# Exploring an antibody interface on toxin Y4kP

The surface covered on toxin Y4kP from Paracoccaceae combines a helical face of hydrophobic and charged side chains with neighbouring strands and loops. The binder is an antibody Fv, with heavy (HC) and light (LC) chains numbered sequentially. Residues without a chain label belong to the target. All structures and outcomes here come from computation, not experiment.

Target sequence: MTGTLPVVFSDRSRDRLRAIQGHIAFHNIRAAERVMACILAAAEMLGDHPELGMLWQNGPTRALSVPGLPYRIHYRVVRNQRIEVITVAHNRQLPPKAL

Starting design, the initial lead: VH: DVQLQESGPSLVKPSQTLSLTCSVTGDSISSNAWSWIRKFPGNRLEYMGYVSSSGGTSYNPSLKSRISITRDTSKNQYYLDLNSVTTEDTATYYCANYKLTYWGQGTLVTVSA VL: DIVLTQSPATLSVTPGNSVSLSCRASQSLFFNLHWYQQKSHESPRLLIKAARLLASGIPSRFSGSGSGTDFTLSINSVETEDFGMYFCQQNFIGPTTFGGGTKLEIK

Co-folded model of the target and the binder:
């Protein structure tokens, strides 16, 4: 019995999305739009599939790889009530802290 | 085919509690998050809050001291209680799913002495 | 709270003409802006999801564009069934908020 959970973006995750968008858009605005759309679509799926991402470093947070892109969505299931997107990380950068 | 229907009183006196029921068919309320929205005279919409598929709630900060959203999974219903109403709470009240793709027909509640 | 400012408040149009409705957000929403139609005595109906994606069952004369803080709903060749209220909505930052609406009416 699976339930749909609301997906909420933290301030940290929104700041990270702005940085990613700005970095890509400096060189290619259309690519930035496509990347943002892919990341946001992947995050939306977590509402329907809260355990789609693998446990990150033995939990409690999870990470979902964005298909076709070098990004991971780090998130948690808060009190079985909502998905909280904590940050979006690049696969080739240092692992995020304070998850 | 998901359908939602609001029910409850159309007239409430100031200082009382406004209580509404949303009956859901075509989906289990345990499988989704469910919302209350209201539309004031003059066509302003206000999102009031939701109850998640697991029973947790989130409320509009402007209402948090007065609002309660609950559910009864055995009846496939969820509820709105709004305490201490004033004439400014006169509105058409809608129930809807969290994604706001399925809406009830709405029920007008008038708060008047 | 995110403020969504819709303009114009009222738009009068002769059927067959095309129109554009504006929604401005107080902060960037990326693409997370949705459009709803509400006719008299009806419930709101989703038209456009995520700024640009046509909702199921919505005629192709409706389209959405924009990102960030500026968003546009366009109706090519308005039909008599299109008159009513139009609202933009966001649920990306803070509590869900709606725009003040644009009334589309017959000229």
């Amino acid at each position: 019995m699976t339930g749909t959970l609301p997906v909420v973006f933290s301030d940290r995750s929104r700041d990270r999305l702005r940085a990613i968008q700005g970095h890509i858009a400096f060189h290619n605005i259309r690519a930035a739009e496509r990347v943002m759309a892919c990341i946001l679509a992947a995050a939306e799926m977590l509402g329907d599939h809260p355990e789609l991402g693998m446990l990150w470093q033995n939990g409690p947070t999870r990470a979902l790889s964005v298909p076709g892109l070098p990004y991971r969505i780090h998130y948690r299931v808060v009190r079985n009530q909502r998905i909280e997107v904590i940050t979006v990380a690049h696969n080739r950068q240092l692992p995020p802290k304070a998850l | 085919d998901v359908q939602l229907q609001e029910s409850g009183p159309s007239l409430v006196k100031p200082s009382q509690t406004l209580s509404l029921t949303c009956s859901v068919t075509g989906d289990s309320i345990s499988s989704n998050a469910w919302s209350w929205i209201r539309k004031f005279p003059g066509n302003r919409l206000e999102y009031m809050g939701y109850v998640s598929s697991s029973g947790g709630t989130s409320y509009n900060p402007s209402l948090k001291s007065r609002i309660s959203i609950t559910r009864d999974t055995s009846k496939n219903q969820y509820y709105l209680d709004l305490n201490s109403v004033t004439t400014e709470d006169t509105a058409t009240y809608y129930c809807a799913n969290y994604k706001l793709t399925y809406w009830g027909q709405g029920t007008l509640v008038t708060v008047s002495a | 709270d995110i403020v969504l400012t819709q303009s114009p408040a009222t738009l009068s149009v002769t059927p067959g003409n095309s129109v554009s409705l504006s929604c401005r957000a107080s902060q960037s929403l990326f693409f997370n802006l949705h459009w709803y139609q509400q006719k008299s005595h009806e419930s709101p109906r989703l038209l456009i999801k995520a700024a640009r994606l046509l909702a199921s069952g919505i005629p192709s004369r409706f389209s959405g564009s924009g990102s960030g803080t500026d968003f546009t709903l366009s109706i090519n060749s308005v039909e008599t069934e299109d008159f009513g209220m139009y609202f933009c909505q966001q649920n990306f930052i803070g509590p869900t908020t709606f725009g003040g609406g644009t009334k589309l009416e017959i000229k």

## The LC against the helical face

What does LC F92D do? The variant ranks far worse, and no reliable binding mode emerges. LC Phe92 in CDR-L3 rests against Phe9 and Arg14. Aspartate could in principle pair with the arginine, but probably cannot replace a ring's broad nonpolar contact.

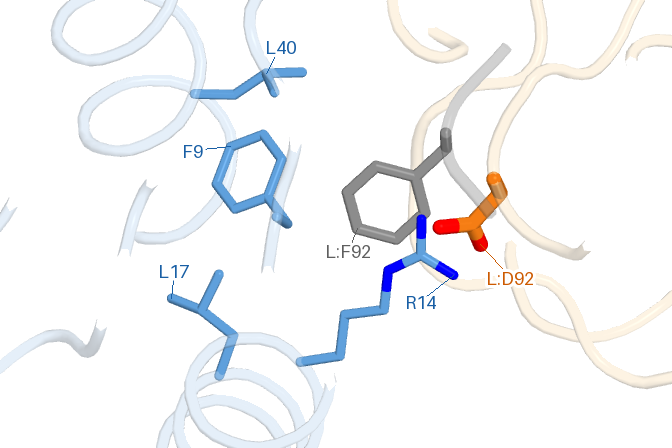
LC F92D near Phe9, Arg14 and Leu17, with the old side chain gray, the new one orange and target residues blue. Each close-up shows one of several predicted models, with close polar atoms joined by dashes; the description keeps to bonds found in a majority of the models.

How does LC N32L, in CDR-L1, fare? It ranks about level with the current lead and is not kept. Leucine meets Leu40, which asparagine only grazes, a sensible hydrophobic match. Meanwhile LC Phe31 trades contact with Glu33 for Leu40, so gains and losses may cancel.

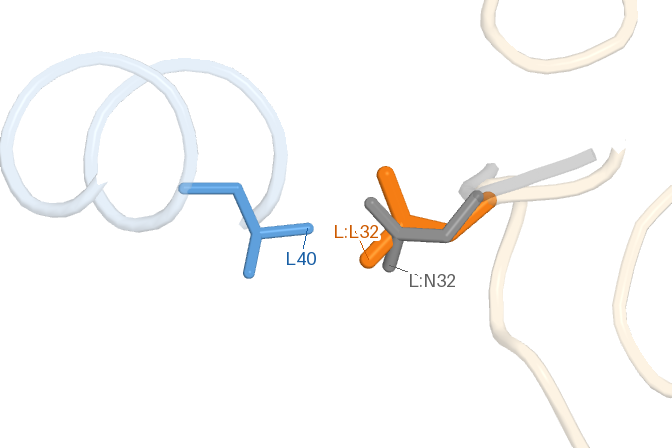
LC N32L beside Leu40.

## CDR-H2 and the surrounding loops

What comes of combining HC Y50I with LC F92H? The modelled interface deteriorates sharply, leaving the antibody's placement uncertain. In the current lead, HC Tyr50 in CDR-H2 lies against Pro6, and LC Phe92 against Phe9 and Arg14. Isoleucine removes one ring and histidine makes the other smaller and more polar; either could be responsible.

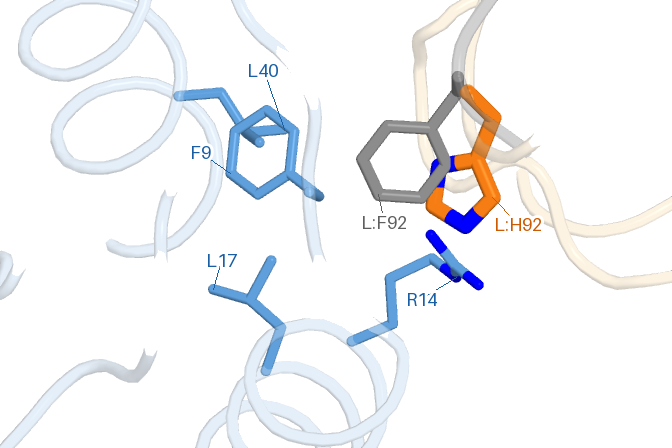
LC F92H near Phe9 and Arg14, with the variant overlaid on the earlier pose.

And HC Y50W/S52Q? This pair ranks far worse, with no dependable model of the complex. HC Tyr50 covers Pro6, while HC Ser52 sits at the edge of contact with Pro6, Asn80 and Gln81. Both replacements are larger, so crowding is plausible.

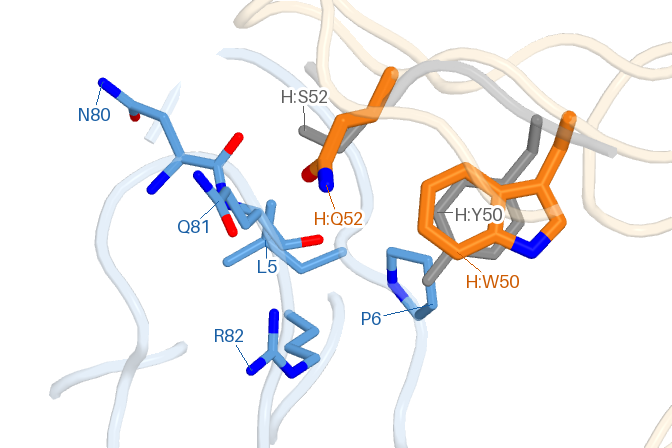
HC Y50W/S52Q near Pro6, Asn80 and Gln81.

What happens with HC S53K? The modelled interaction gets stronger, and this variant becomes the current lead. Serine touches Gly3 and hydrogen-bonds to the Thr4 backbone; lysine instead lies along Leu5 and Asn80. HC Lys53 and HC Ser54 both gain backbone-to-backbone hydrogen bonds with Asn80, while HC Ser31 loses its bond to Thr4. No salt bridge appears, so lysine's hydrocarbon stem may matter more than its charge.

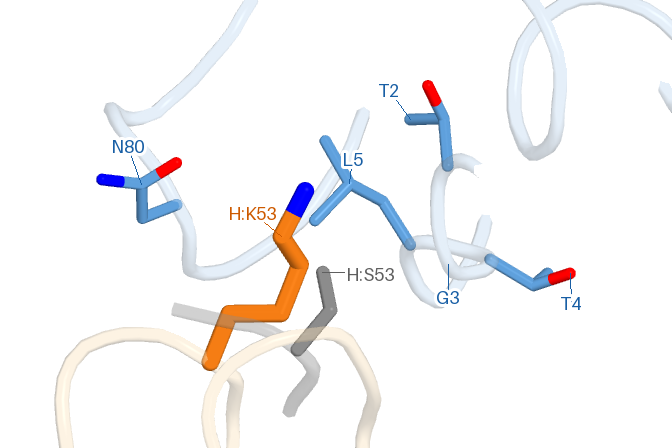
HC S53K among Gly3, Thr4, Leu5 and Asn80.

How does HC K99L together with LC N32Y perform? It ranks far below the current lead, and its position on the target is unresolved. HC Lys99 in CDR-H3 touches Thr4 and forms a salt bridge with Asp48, which leucine cannot make. Tyrosine also adds bulk where LC Asn32 skims Leu40. The two effects cannot be separated.

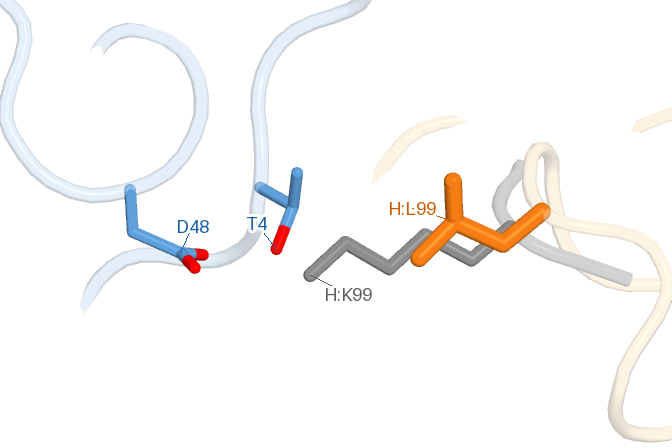
HC K99L near Thr4 and Asp48.

What about HC S54R/Y98F? The modelled interface deteriorates greatly, and no trustworthy arrangement is found. HC Ser54 nestles against Asn80, bonded backbone to backbone, and HC Tyr98 in CDR-H3 contacts Pro6. Arginine may be too large for this close approach, though the lost tyrosine hydroxyl could also matter.

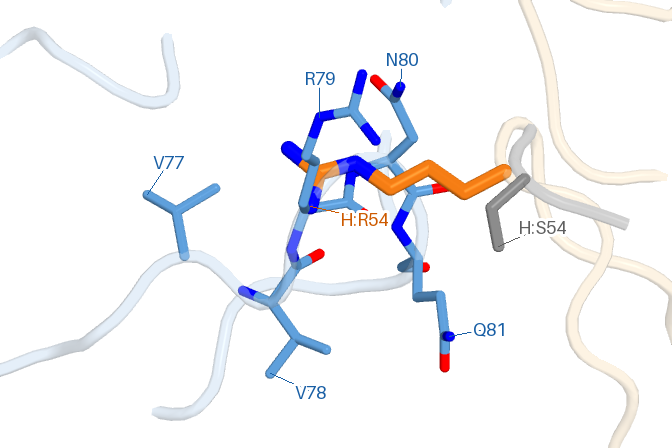
HC S54R near Arg79, Asn80 and Gln81, with the variant superimposed on the earlier pose.

## CDR-L1 and CDR-L3

What is the effect of LC F31Y? The variant ranks worse. In the current lead, LC Phe31 touches Glu33, Met36 and Ala37. Tyrosine adds a hydrogen bond to the Glu33 backbone but loses Met36, suggesting that the polar gain does not repay the lost hydrophobic contact.

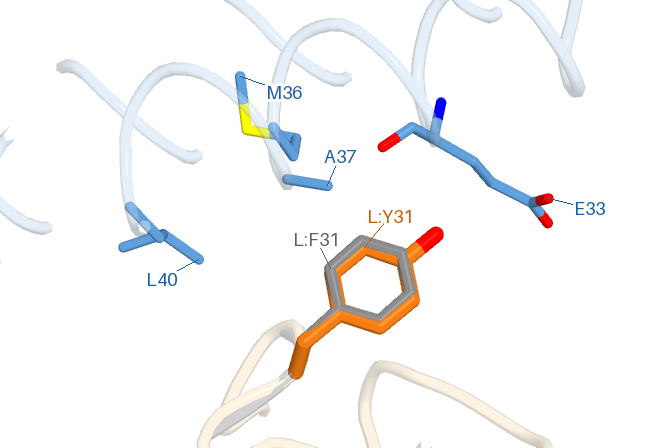
LC F31Y beside Glu33, Met36 and Ala37.

Where does LC F92E/I93K land? It ranks far worse, without a credible docked structure. LC Phe92 and LC Ile93 both lean on Arg14, and the ring also meets Phe9. Charged replacements probably suit this packing poorly, and lysine could repel Arg14.

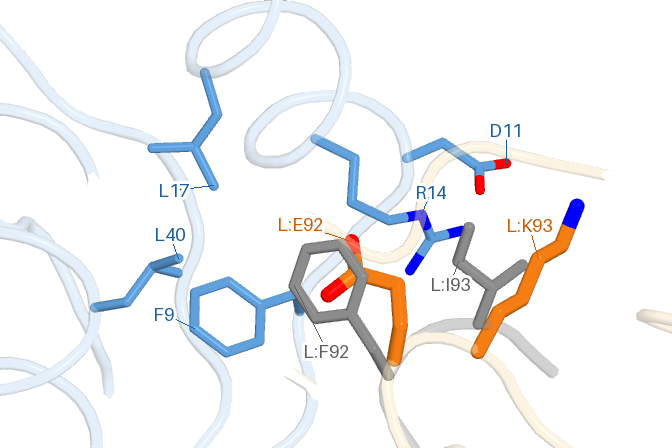
LC F92E/I93K near Phe9, Asp11 and Arg14, with the variant placed on the earlier pose.

## Around Gln81 and the helical face

What follows from pairing HC S54G with LC N32L? The modelled interface improves greatly, and both mutations enter the current lead. Glycine keeps serine's backbone bond with Asn80 and adds one to Gln81, which also gains hydrogen bonds from HC Ser52 and the HC Gly56 backbone. LC Leu32 again meets Leu40. Because LC N32L alone changed little earlier, glycine may be letting CDR-H2 settle closer, but it is never tested alone.

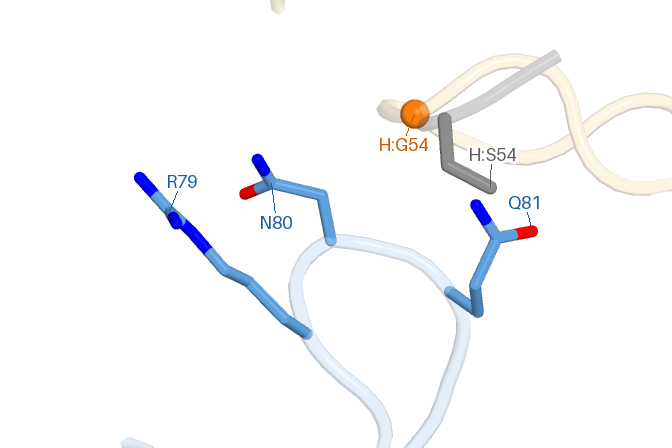
HC S54G beside Arg79, Asn80 and Gln81.

How does HC K99R compare? The ranking hardly moves, so lysine stays. In this lead, HC Lys99 touches only Thr4, whereas arginine forms salt bridges with Glu44 and Asp48. Those charges are complementary, and the contacts do not explain the lack of benefit.

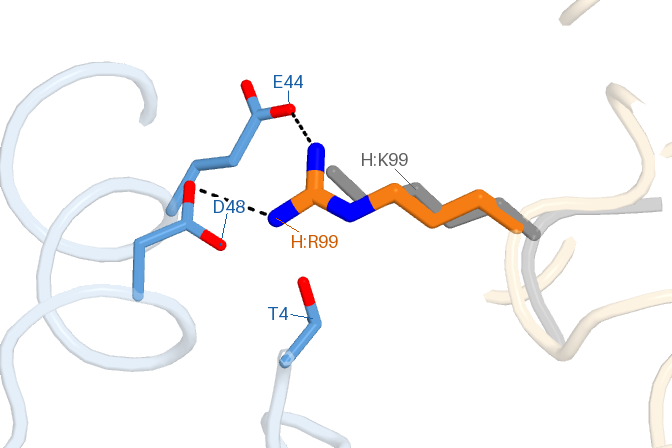
HC K99R near Thr4, Glu44 and Asp48.

What does HC G56Q bring? The modelled interaction is essentially unchanged, and the mutation is dropped. Glutamine lies against Gln81, but the hydrogen bonds to that residue from the HC Gly56 backbone and HC Ser52 disappear. The new packing may offset them.

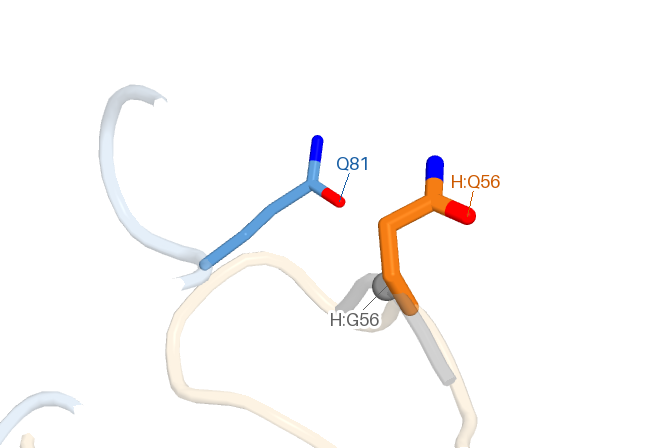
HC G56Q next to Gln81.

What results from LC F30W/F92N? The variant ranks far worse and cannot be placed with confidence. LC Phe30 in CDR-L1 fits among Leu17, Arg18, Gln21, Met36 and Leu40, where tryptophan may be too big. Asparagine also removes the ring facing Phe9 and Arg14, so neither mutation can be singled out.

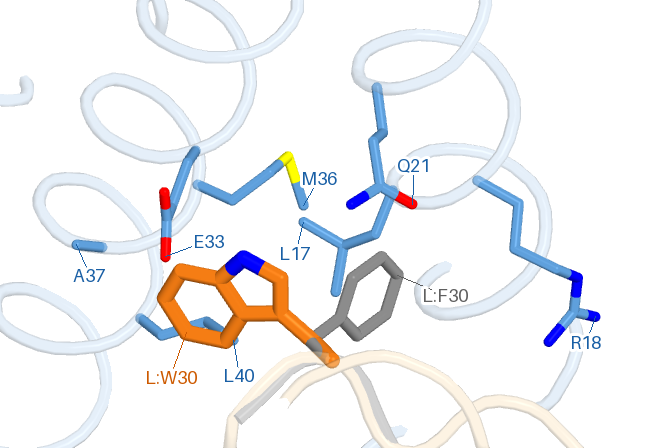
LC F30W among Leu17, Arg18, Gln21, Met36 and Leu40, with the variant overlaid on the earlier pose.

And HC S52Q by itself? The modelled interaction gets much weaker. Serine hydrogen-bonds to Gln81 and the Asn80 backbone; glutamine merely touches Gln81, and the bond from HC Gly56 goes too. Since HC G56Q sheds the same Gln81 bonds harmlessly, the likelier cause is crowding or the lost link to Asn80.

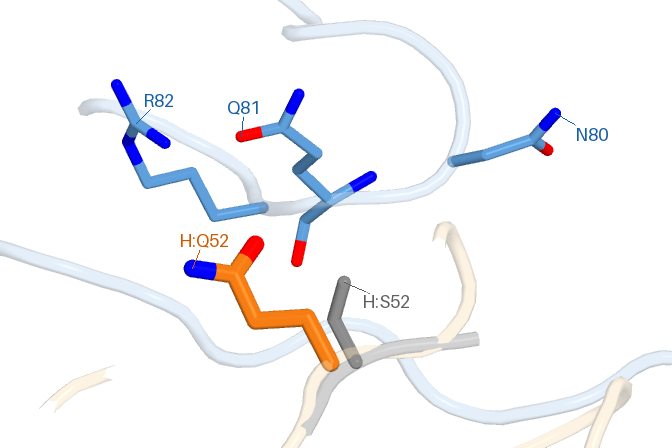
HC S52Q near Asn80, Gln81 and Arg82.

## The target's N-terminal segment and nearby contacts

What happens when HC K53P joins LC F31P? The variant ranks better and takes over as the current lead. HC Pro53 keeps lysine's contact with Leu5 and adds Asn80, which lysine no longer touches in the preceding lead. LC Pro31 retains Ala37 and exchanges Met36 for Leu40, while framework LC Ser67 reaches Glu33. Compact, nonpolar prolines may fit well and stiffen their loops, but the credit cannot be divided.

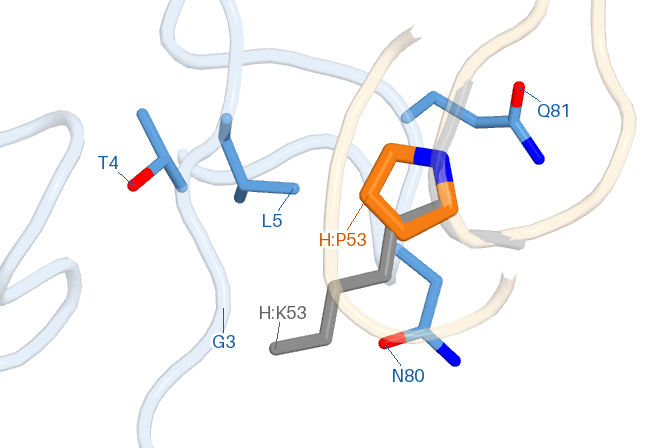
HC K53P near Thr4, Leu5 and Asn80.

How does HC N32L/P53L turn out? It ranks about the same and is set aside. HC Leu53 extends proline's contacts to Gly3 and Thr4 and gains a backbone bond with Asn80. In CDR-H1, however, HC Leu32 only brushes Thr4, losing asparagine's hydrogen bonds to it. HC Ser52 shifts its Gln81 bond to that residue's backbone, LC Phe92 gains a backbone bond to Arg14, and HC Lys99 leaves Thr4. These changes may balance out.

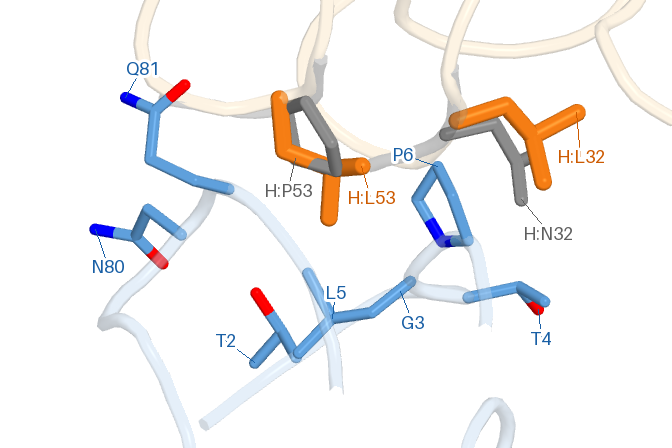
HC N32L/P53L near Gly3, Thr4, Leu5 and Asn80.

What does HC Y50I do alongside LC K49R? The modelled interface deteriorates. Isoleucine scarcely reaches Pro6, while arginine preserves the framework lysine's salt bridge with Glu44. HC Ser31 gains a backbone bond with Gly3, and HC Tyr98 bonds to the Val7 backbone and replaces HC Lys99 against Thr4. Losing the ring on Pro6 is the likelier cause, though it is not isolated.

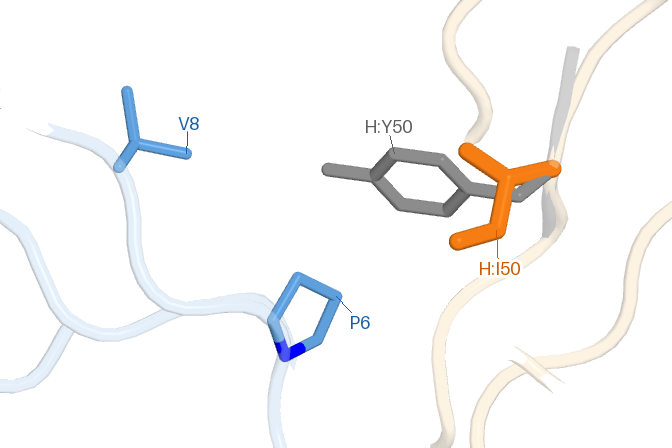
HC Y50I near Pro6 and Val8.

## What the target wants from a binder

The best design carries HC S53P/S54G and LC F31P/N32L. It ranks far above the start, with a confidently predicted interface.

Its sequence: VH: DVQLQESGPSLVKPSQTLSLTCSVTGDSISSNAWSWIRKFPGNRLEYMGYVSPGGGTSYNPSLKSRISITRDTSKNQYYLDLNSVTTEDTATYYCANYKLTYWGQGTLVTVSA VL: DIVLTQSPATLSVTPGNSVSLSCRASQSLFPLLHWYQQKSHESPRLLIKAARLLASGIPSRFSGSGSGTDFTLSINSVETEDFGMYFCQQNFIGPTTFGGGTKLEIK

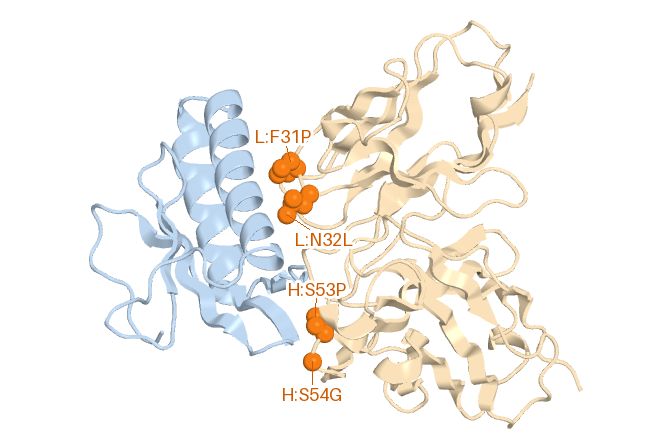
The final complex, with the target pale blue, the binder pale orange and side chains that differ from the start as orange spheres.

On the helical face, the predictions favor nonpolar packing: LC Phe30 among Leu17, Met36 and Leu40; LC Pro31 and LC Leu32 against Leu40; and LC Phe92 against Phe9, Arg14 and Leu17, with LC Ile93 alongside. Positive charges at LC 49 and HC 99 complement Glu44 and Asp48.

Along the strands and loops, they favor tyrosines at HC 50 and HC 98 over Pro6, HC Asn32 bonded to Thr4, and a compact HC Ser52–Pro53–Gly54 turn at Asn80 and Gln81. HC 53 also accepts longer side chains with a nonpolar stretch, and HC 56 tolerates glutamine.

They argue against polar or charged replacements at LC 92, tyrosine at LC 31 and glutamine at HC 52. Bulk at HC 54 or LC 30 and isoleucine at HC 50 are also suspect, although seen only in paired mutations. An added hydrogen bond or salt bridge does not by itself ensure a stronger predicted interaction.